The target, the CRISPR-associated endoribonuclease Cas2 from Planctomycetota: MRSLILIAYDISDDKRRTKIFQQLKGFGEAIQYSLFQCKLTGTERAKLRAELWEQIDHSKDRIVMIDIGPEQGRAALALDAFGQPMVDSSAHQGMLIV

The starting binder, an 88-residue minibinder: SKEEEKKRAKKAEKQIDRTLKYFEKMQKYLKKKYPDSGEEYDKKFDKLAKELKKIIKSGDFSDPEVLQKARKLLISLAFALFDRAASN

The predicted pose of the binder on its target:
């Protein structure tokens, strides 16, 4: 089953930002340069998360993956974010558990 | 053609409005899940959402500056949600 995933990012390095933009074009449509809308299965979402995690600088970059579910569905939505302020040691992998 | 431009502007407006509604659902979920924190980010979200709603109501989405402003507001809303979630 596919979920609607919104991806916003703030990447400090220009080359890294361009690579992430081009990668995201393989998964969905840009609403604008730093905001994508993707329809993903759980497997595709996990693959994309892993690929983005490997590419970002976890001390400088921010990526938010927002699972907003099916258009007709409702339910608790999981907020999934990469990149964390350095002051929170619980976020050492750049993943935010929500 | 002018009709094609009007169709594209309307599609963009609908997409932006739908995305705003999804972000509002996310804010409601976060407020329910974490009711004792994040008020400053909720206030920031509410201010930005109000501004975007004004643009959706009265803005001309065939104007590239209006479209760009609406999209920048969507990005700011997404990061306000992130900041609220990260504060927990």
């Amino acid at each position: 089953m596919r979920s609607l995933i919104l991806i916003a990012y703030d990447i400090s390095d220009d080359k890294r930002r361009t690579k992430i933009f081009q990668q995201l074009k393989g998964f969905g449509e840009a609403i604008q340069y730093s905001l994508f809308q993707c329809k993903l299965t759980g497997t595709e979402r996990a693959k994309l998360r892993a690929e983005l995690w490997e590419q970002i600088d976890h001390s400088k970059d921010r990526i938010v993956m927002i699972d907003i579910g099916p258009e007709q569905g409702r339910a608790a939505l999981a907020l999934d974010a990469f990149g964390q302020p350095m002051v929170d040691s619980s976020a050492h992998q750049g993943m935010l558990i929500v | 053609s002018k009709e094609e431009e009007k169709k594209r502007a309307k599609k963009a407006e609908k997409q932006i409005d739908r995305t705003l509604k999804y972000f509002e659902k996310m804010q409601k979920y976060l407020k329910k899940k974490y009711p004792d924190s994040g008020e400053e980010y909720d206030k920031k979200f509410d201010k930005l959402a109000k501004e975007l709603k004004k643009i959706i109501k009265s803005g001309d989405f065939s104007d590239p500056e209006v479209l760009q402003k609406a999209r920048k507001l969507l990005i700011s809303l997404a990061f306000a949600l992130f900041d609220r979630a990260a504060s927990n």

The site was a mostly hydrophobic stretch of the target's strands, including Leu6, Ala8, Val64, Ile66 and Ile68, with charged Arg62 and some loop residues around it. The binder met it with its first and third helices. Every structure and effect described here came from computer prediction, and none was measured.

The first variant was p.Tyr29Glu, at a position in the binder's first helix that had no steady contact with the target. Once it was made, the predicted interaction stayed about as strong as in the starting design. The glutamate found no partner either, and the binder shifted, gaining and losing contacts elsewhere. The mutation was not kept.

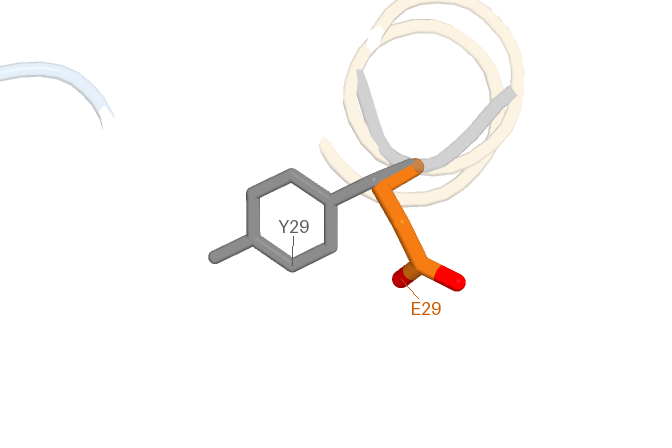
The p.Tyr29Glu site, with the old binder laid onto the new pose, the old side chain gray and the new one orange; target residues, blue in these close-ups, are too distant to appear here. Throughout, dashed lines are the polar contacts of just the one model drawn; only those that persist from model to model count as bonds in the text.

In the third helix, p.Ala85Ser replaced an alanine that only grazed the target's Leu79 and Leu96. Relative to the working design, it made the modelled interaction neither stronger nor weaker. The pose moved and the serine held no steady contact, suggesting that little depended on this position. Alanine stayed.

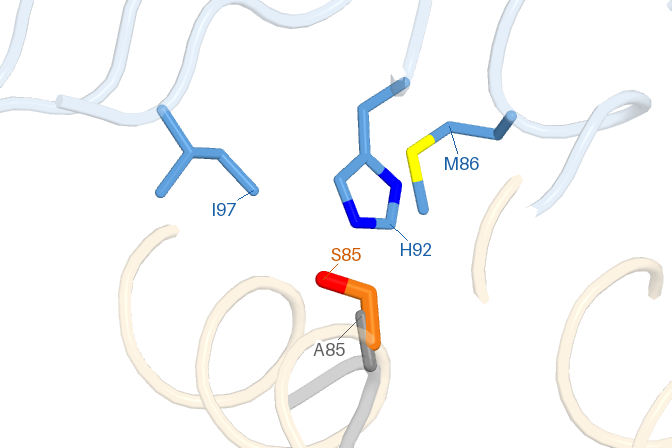
The p.Ala85Ser site near the target's Met86, His92 and Ile97, with the old binder laid onto the new pose.

Next came p.Gln15Tyr/p.Phe23Trp/p.Phe79Asn/p.Asp83Glu. On the target, Gln15 had brushed Gln37, Phe23 had rested on Ile66, and Asp83 had formed a salt bridge with Arg62. The binder's Phe79 had sat against Ala8, Tyr9, Asp10, Arg62 and Val64. Honestly, this mutant looked like a step backward in the prediction, and it could not be placed reliably. Trading a broad aromatic contact for a small amide was a plausible cause, though any of the four could have contributed.

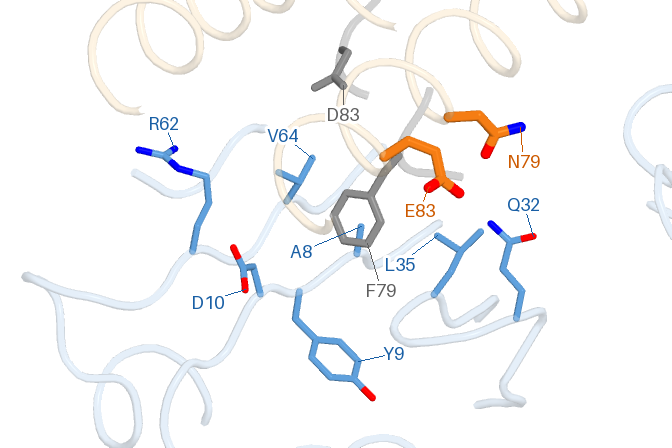
The p.Phe79Asn and p.Asp83Glu mutations beside the target's Ala8, Tyr9, Asp10, Arg62 and Val64.

The variant p.Tyr22Phe/p.Leu74Met/p.Asp83Lys/p.Ala86Glu changed the tyrosine lying on the target's Ile68, the aspartate paired with its Arg62, and two residues without steady contacts. With these in place, the computed interaction was undermined, and the binder's position became uncertain. A lysine facing the target's arginine could have turned attraction into repulsion, but it was not tested alone.

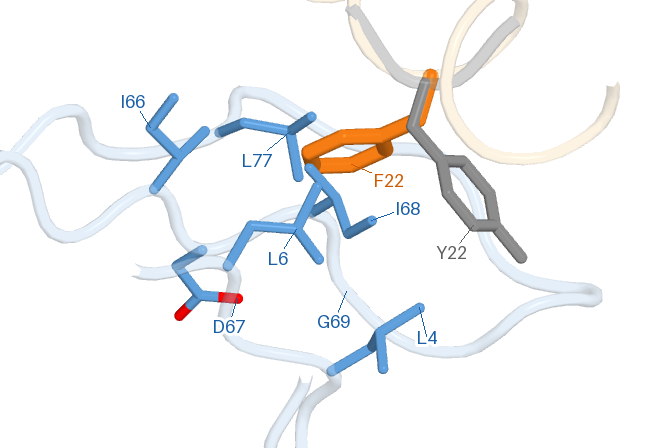
The p.Tyr22Phe mutation near the target's Ile66, Ile68 and Leu77, with the variant laid onto the earlier pose.

In p.Gln15Ala/p.Arg71Ala/p.Phe79Leu/p.Ala86Asp, the arginine being replaced had leaned on the target's Ile31 and Gln32. Gln15 had made only a light touch, Ala86 no steady one, and Phe79 its broad contact around the target's Val64. Compared with the working design, the set weakened predicted binding and gave no trustworthy pose. Three side chains shrank together, so lost packing may have been responsible.

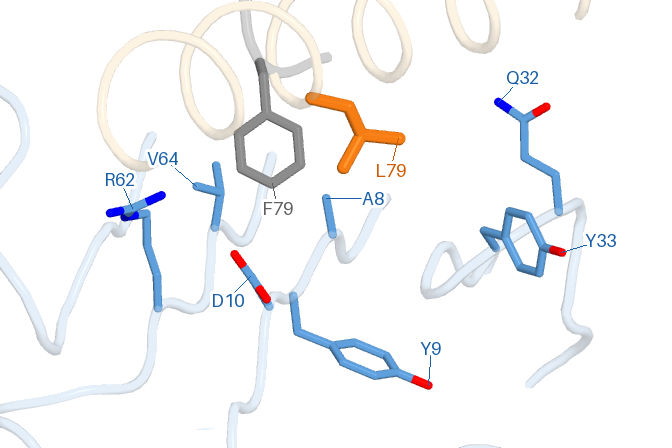
The p.Phe79Leu mutation among the target's Ala8, Tyr9, Asp10, Arg62 and Val64.

With p.Tyr29Leu, the binder's unengaged tyrosine became an aliphatic residue. The mutant looked like a wash in the calculation, although its placement was too uncertain to read contacts from. Added to the glutamate result, this hinted that the tyrosine contributed little. The starting sequence remained the working design.

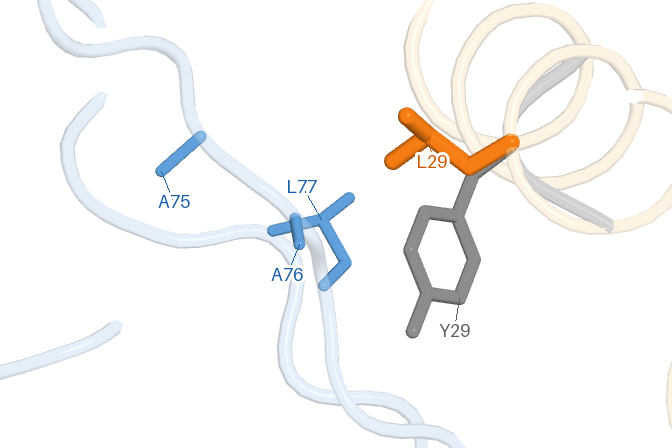
The p.Tyr29Leu mutation near the target's Ala75, Ala76 and Leu77, with the variant laid onto the earlier pose.

The variant p.Tyr22Arg/p.Tyr29Arg/p.Arg71Gly/p.Phe82Ala altered both contacting helices. On the target, Tyr22 had touched Ile68, Tyr29 nothing steadily, Arg71 had met Ile31 and Gln32, and Phe82 had covered Val64, Ala81 and Leu96. Once these mutations were made, the predicted interaction was greatly strengthened, and this became the working design.

The binder settled into a different pose. Arg22 still lay on the target's Ile68 and now hydrogen-bonded to its backbone, while Arg29 bonded to the backbone of the target's Ala75 and rested on Val98. Arginine suits such places because its stem can lie on hydrophobic surface while its tip reaches a carbonyl. Gly71 barely met the target, Ala82 kept only the Val64 contact, and the binder's Leu30 and Asp83 picked up the target's Val98 and Met86, respectively. Less bulk on the third helix may have allowed the move, but no single mutation could claim the gain.

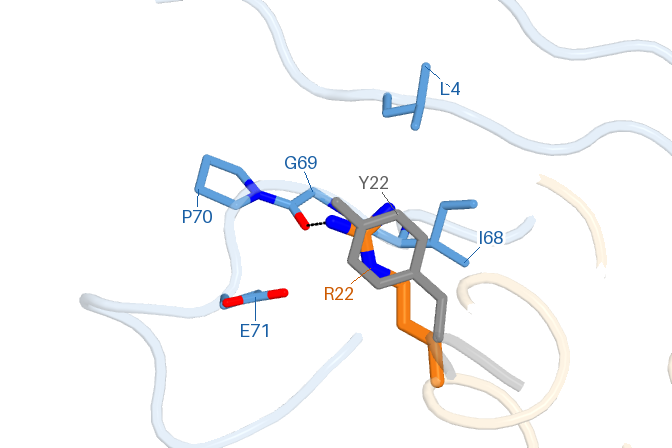
The p.Tyr22Arg mutation beside the target's Leu4, Ile68, Gly69, Pro70 and Glu71.

Then p.Leu30Lys changed the leucine now resting on the target's Val98. Relative to the working design, it made the modelled interaction weaker. The lysine had no steady contact, the binder's Arg29 lost both of its own, and its Lys33 lost a hydrogen bond to the backbone of the target's Ile97. The leucine probably helped hold the target's hydrophobic tail in place for its neighbors.

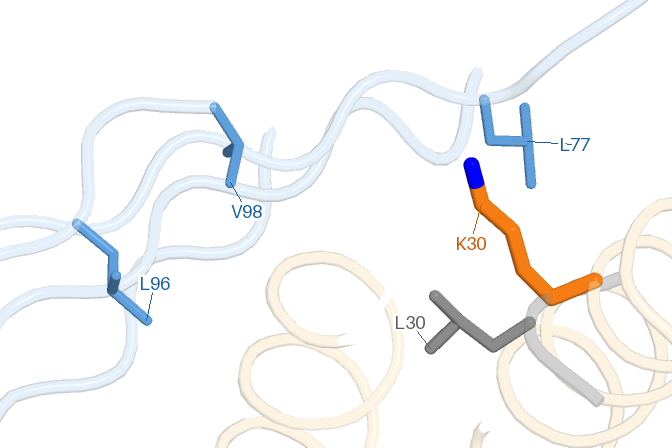
The p.Leu30Lys mutation near the target's Leu77, Leu96 and Val98.

On its own, p.Phe79Leu replaced the ring that still sat against the target's Ala8, Tyr9, Asp10, Arg62 and Val64. Frankly, the mutant looked like a large step backward in the prediction, with no dependable pose. Leucine is hydrophobic too, so the spot seemed to need the size or flat shape of the ring.

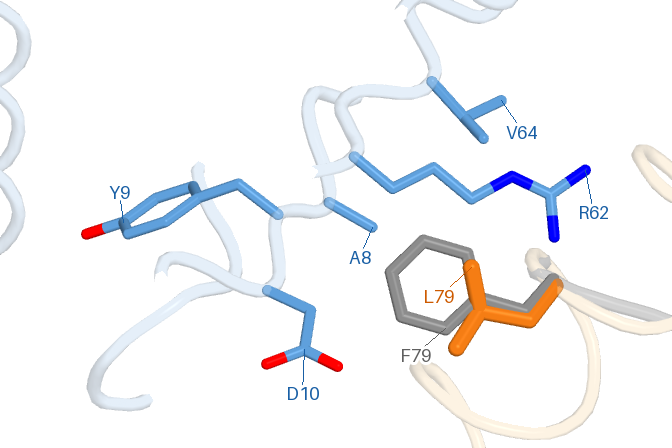
The p.Phe79Leu mutation by the target's Ala8, Tyr9, Asp10, Arg62 and Val64, with the variant laid onto the earlier pose.

The mutation p.Asp83Asn neutralized the residue that paired with the target's Arg62 and touched its Met86. After the swap, predicted binding was undermined. The asparagine held neither contact, the pose shifted, and the first helix lost contacts with the target's Ile97 and Val98. Since the two side chains are nearly the same shape, the missing charge was the likely reason.

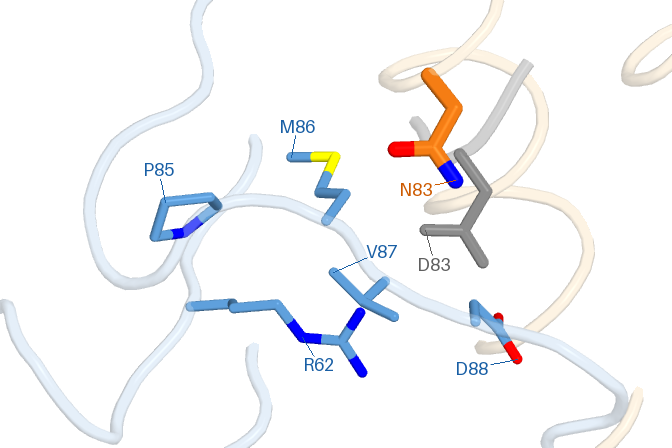
The p.Asp83Asn mutation near the target's Arg62, Pro85 and Met86.

The next variant was p.Gln15Thr/p.Ala78Trp/p.Asp83Trp/p.Ala85Met. By now Gln15 packed on the target's Ile31 and Gln37, hydrogen-bonding to the latter, and Asp83 held its salt bridge. Ala78 skimmed the target's Ala8, Val64 and Ile66, and Ala85 its Leu79 and Leu96. Against the working design, the computed interaction was far weaker, and no reliable pose emerged. Three bulky additions may have crowded the third helix off the surface, besides removing the salt bridge.

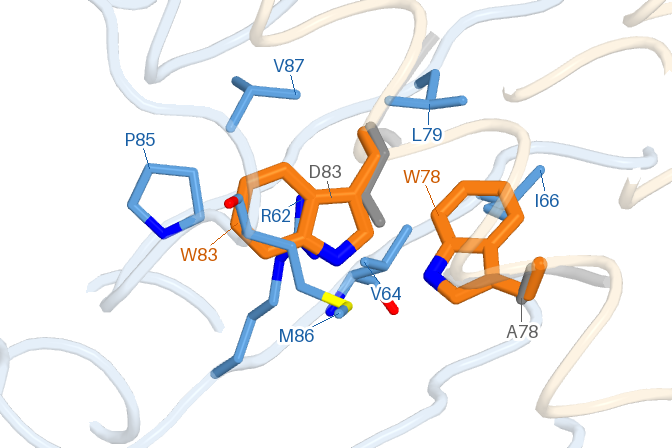
The p.Ala78Trp and p.Asp83Trp mutations near the target's Arg62, Val64, Ile66 and Met86, with the variant laid onto the earlier pose.

In p.Arg22Val/p.Met26Val/p.Ile75Met/p.Asp83Leu, the residues bonded to the target's Ile68 backbone and Arg62 both changed. So did Met26, which spanned the target's Ile66, Leu77 and Leu79, and Ile75, which met its Gln32, Ser34 and Leu35. This mutant looked like a step backward in the model. Val22 and Leu83 kept some packing but lost the polar bonds, Val26 reached only the target's Leu77, and Met75 just grazed its Tyr9 and Ser34. The cost may have been spread across all four.

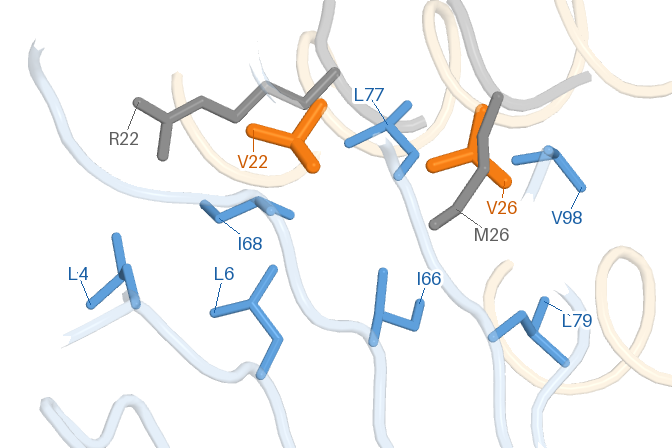
The p.Met26Val and p.Arg22Val mutations facing the target's Ile66, Ile68, Leu77 and Leu79.

Then came p.Phe23Tyr/p.Leu30Tyr/p.Tyr41Arg/p.Asn88Pro. On the target, Phe23 had touched Leu6 and Ile66, Leu30 had touched Val98, and the second helix's Tyr41 had touched Val87; terminal Asn88 had no steady partner. Once these were made, the predicted interaction was severely undermined, leaving the placement unresolved. Pushing hydroxyl groups into hydrophobic contacts could have been costly, though the cause was not isolated.

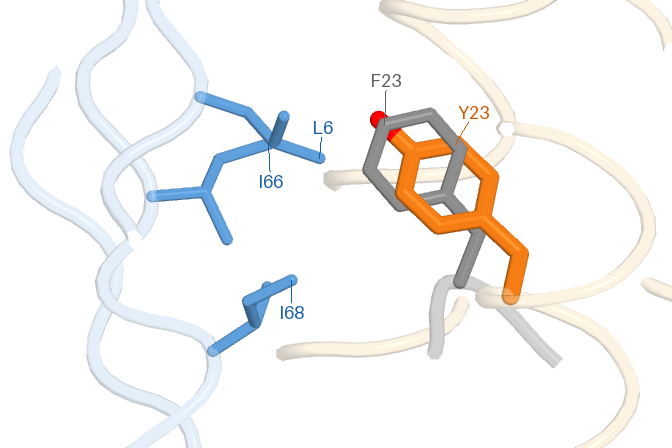
The p.Phe23Tyr mutation against the target's Leu6, Ile66 and Ile68.

With p.Phe79Arg, a long, charged side chain replaced the ring lying between the target's Ala8, Tyr9, Asp10, Arg62 and Val64. Relative to the working design, it made modelled binding far weaker, with no credible pose. The target's Asp10 might have offered a partner, but its Arg62 was also close. As with leucine, losing the ring's fit was the simplest explanation.

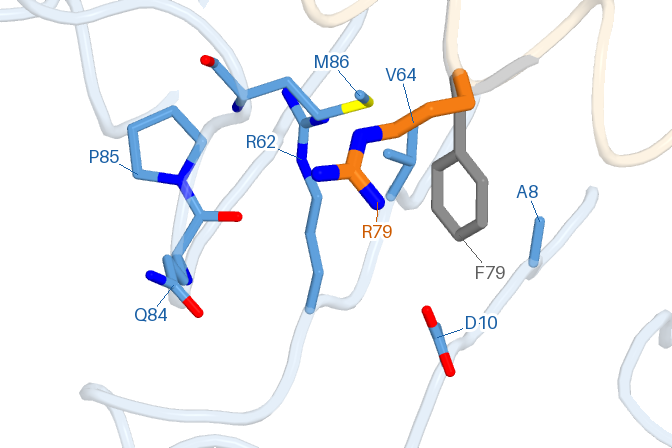
The p.Phe79Arg mutation near the target's Ala8, Asp10, Arg62 and Val64, with the variant laid onto the earlier pose.

The mutation p.Met26Ile changed the methionine stretched over the target's Ile66, Leu77 and Leu79. Honestly, this mutant looked like an improvement in the prediction, and it was carried forward. Isoleucine kept the two leucine contacts and gave up Ile66. Meanwhile the binder's Arg22 gained a salt bridge to the target's Glu71, and its Lys33 settled on the target's Val98. A stiffer side chain may have seated the helix better, with reach that the earlier valine lacked, though that valine came with other mutations.

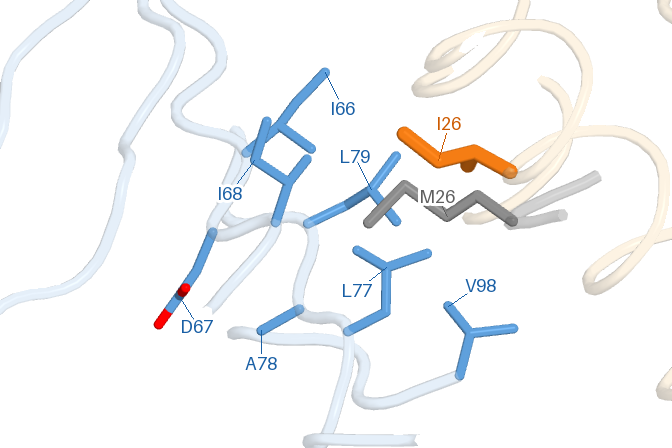
The p.Met26Ile mutation among the target's Ile66, Leu77, Leu79 and Val98.

Earlier along the same helix, p.Arg18Phe replaced an arginine with no steady target contact. Once it was made, the computed interaction was strengthened, and the variant became the working design. The ring lay on the target's Leu4, Ile68 and Glu71. The binder's Thr19 picked up the target's Leu6, and Arg22 traded its salt bridge for hydrogen bonds to the backbone of the target's Ile68 and Pro70. Covering more hydrophobic surface apparently outweighed the loss of the binder's Lys33 and Tyr34 packing against the target's tail.

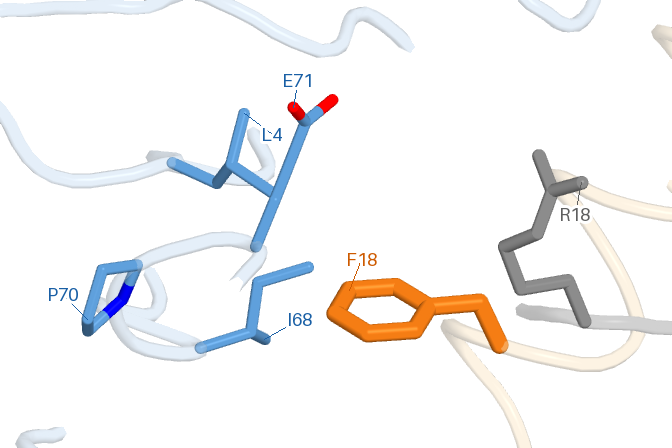
The p.Arg18Phe mutation beside the target's Leu4, Ile68, Pro70 and Glu71.

The variant p.Phe18His/p.Phe23Ala/p.Ile75Leu/p.Asp83Glu changed that new ring and the aspartate paired with the target's Arg62. It also replaced Phe23, then on the target's Leu6, Ile66 and Ile68, and Ile75, on its Ala8, Ser34 and Leu35. Next to the working design, predicted binding was much weaker and the pose unreliable. Losing two phenylalanines probably stripped away hydrophobic packing, but the subtler swaps could not be cleared.

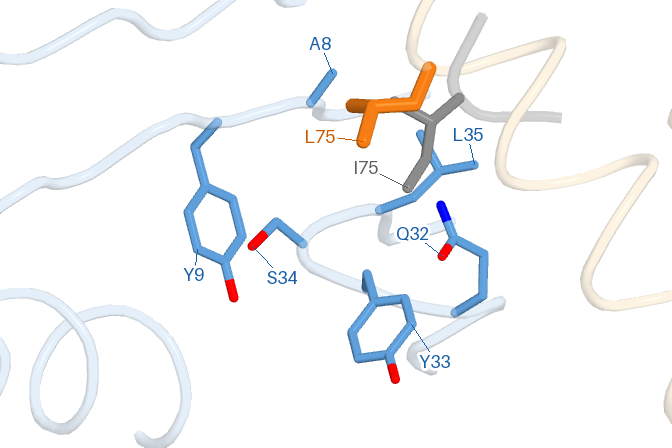
The p.Ile75Leu mutation near the target's Ala8, Ser34 and Leu35.

The mutation p.Lys25Glu reversed the charge of a binder residue lying on the target's Leu77. In the model, the mutant looked like a wash. Glutamate made the same contact, suggesting that the side chain's stem mattered more than its charge. Lysine was retained.

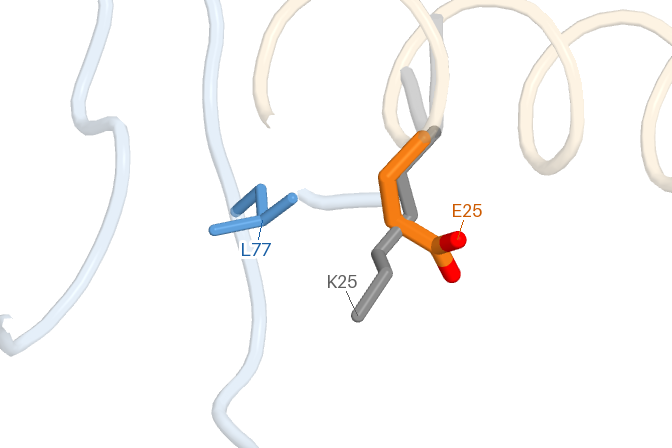
The p.Lys25Glu mutation next to the target's Leu77.

The best design overall was p.Arg18Phe/p.Tyr22Arg/p.Met26Ile/p.Tyr29Arg/p.Arg71Gly/p.Phe82Ala, predicted to bind far better than the start and with a confidently modelled interface.

Its sequence: SKEEEKKRAKKAEKQIDFTLKRFEKIQKRLKKKYPDSGEEYDKKFDKLAKELKKIIKSGDFSDPEVLQKAGKLLISLAFALADRAASN

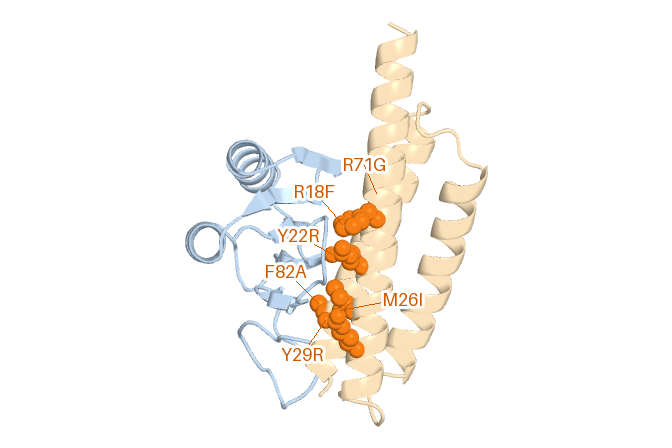
The whole final complex, with the target pale blue, the binder pale orange and side chains that differ from the start as orange spheres.

For this target, the predictions favored a hydrophobic stripe along the binder's first helix. Phe18 and Phe23 covered the target's Leu4, Leu6, Ile66 and Ile68 between them, while Ile26 and Leu30 covered its Leu77, Leu79 and Val98. Alongside, the binder's Arg22, Arg29 and Lys33 reached exposed target backbone, although their individual worth was not isolated.

On the third helix, the predictions favored phenylalanine at 79, against the target's Ala8 and Val64, and a negatively charged aspartate at 83 for its Arg62. The binder's Ile75 added packing, and small residues at 71 and 82 arrived as part of the largest gain. They argued against leucine or arginine at 79, neutralizing 83, putting lysine at 30 and, less certainly, adding several bulky residues to the third helix at once.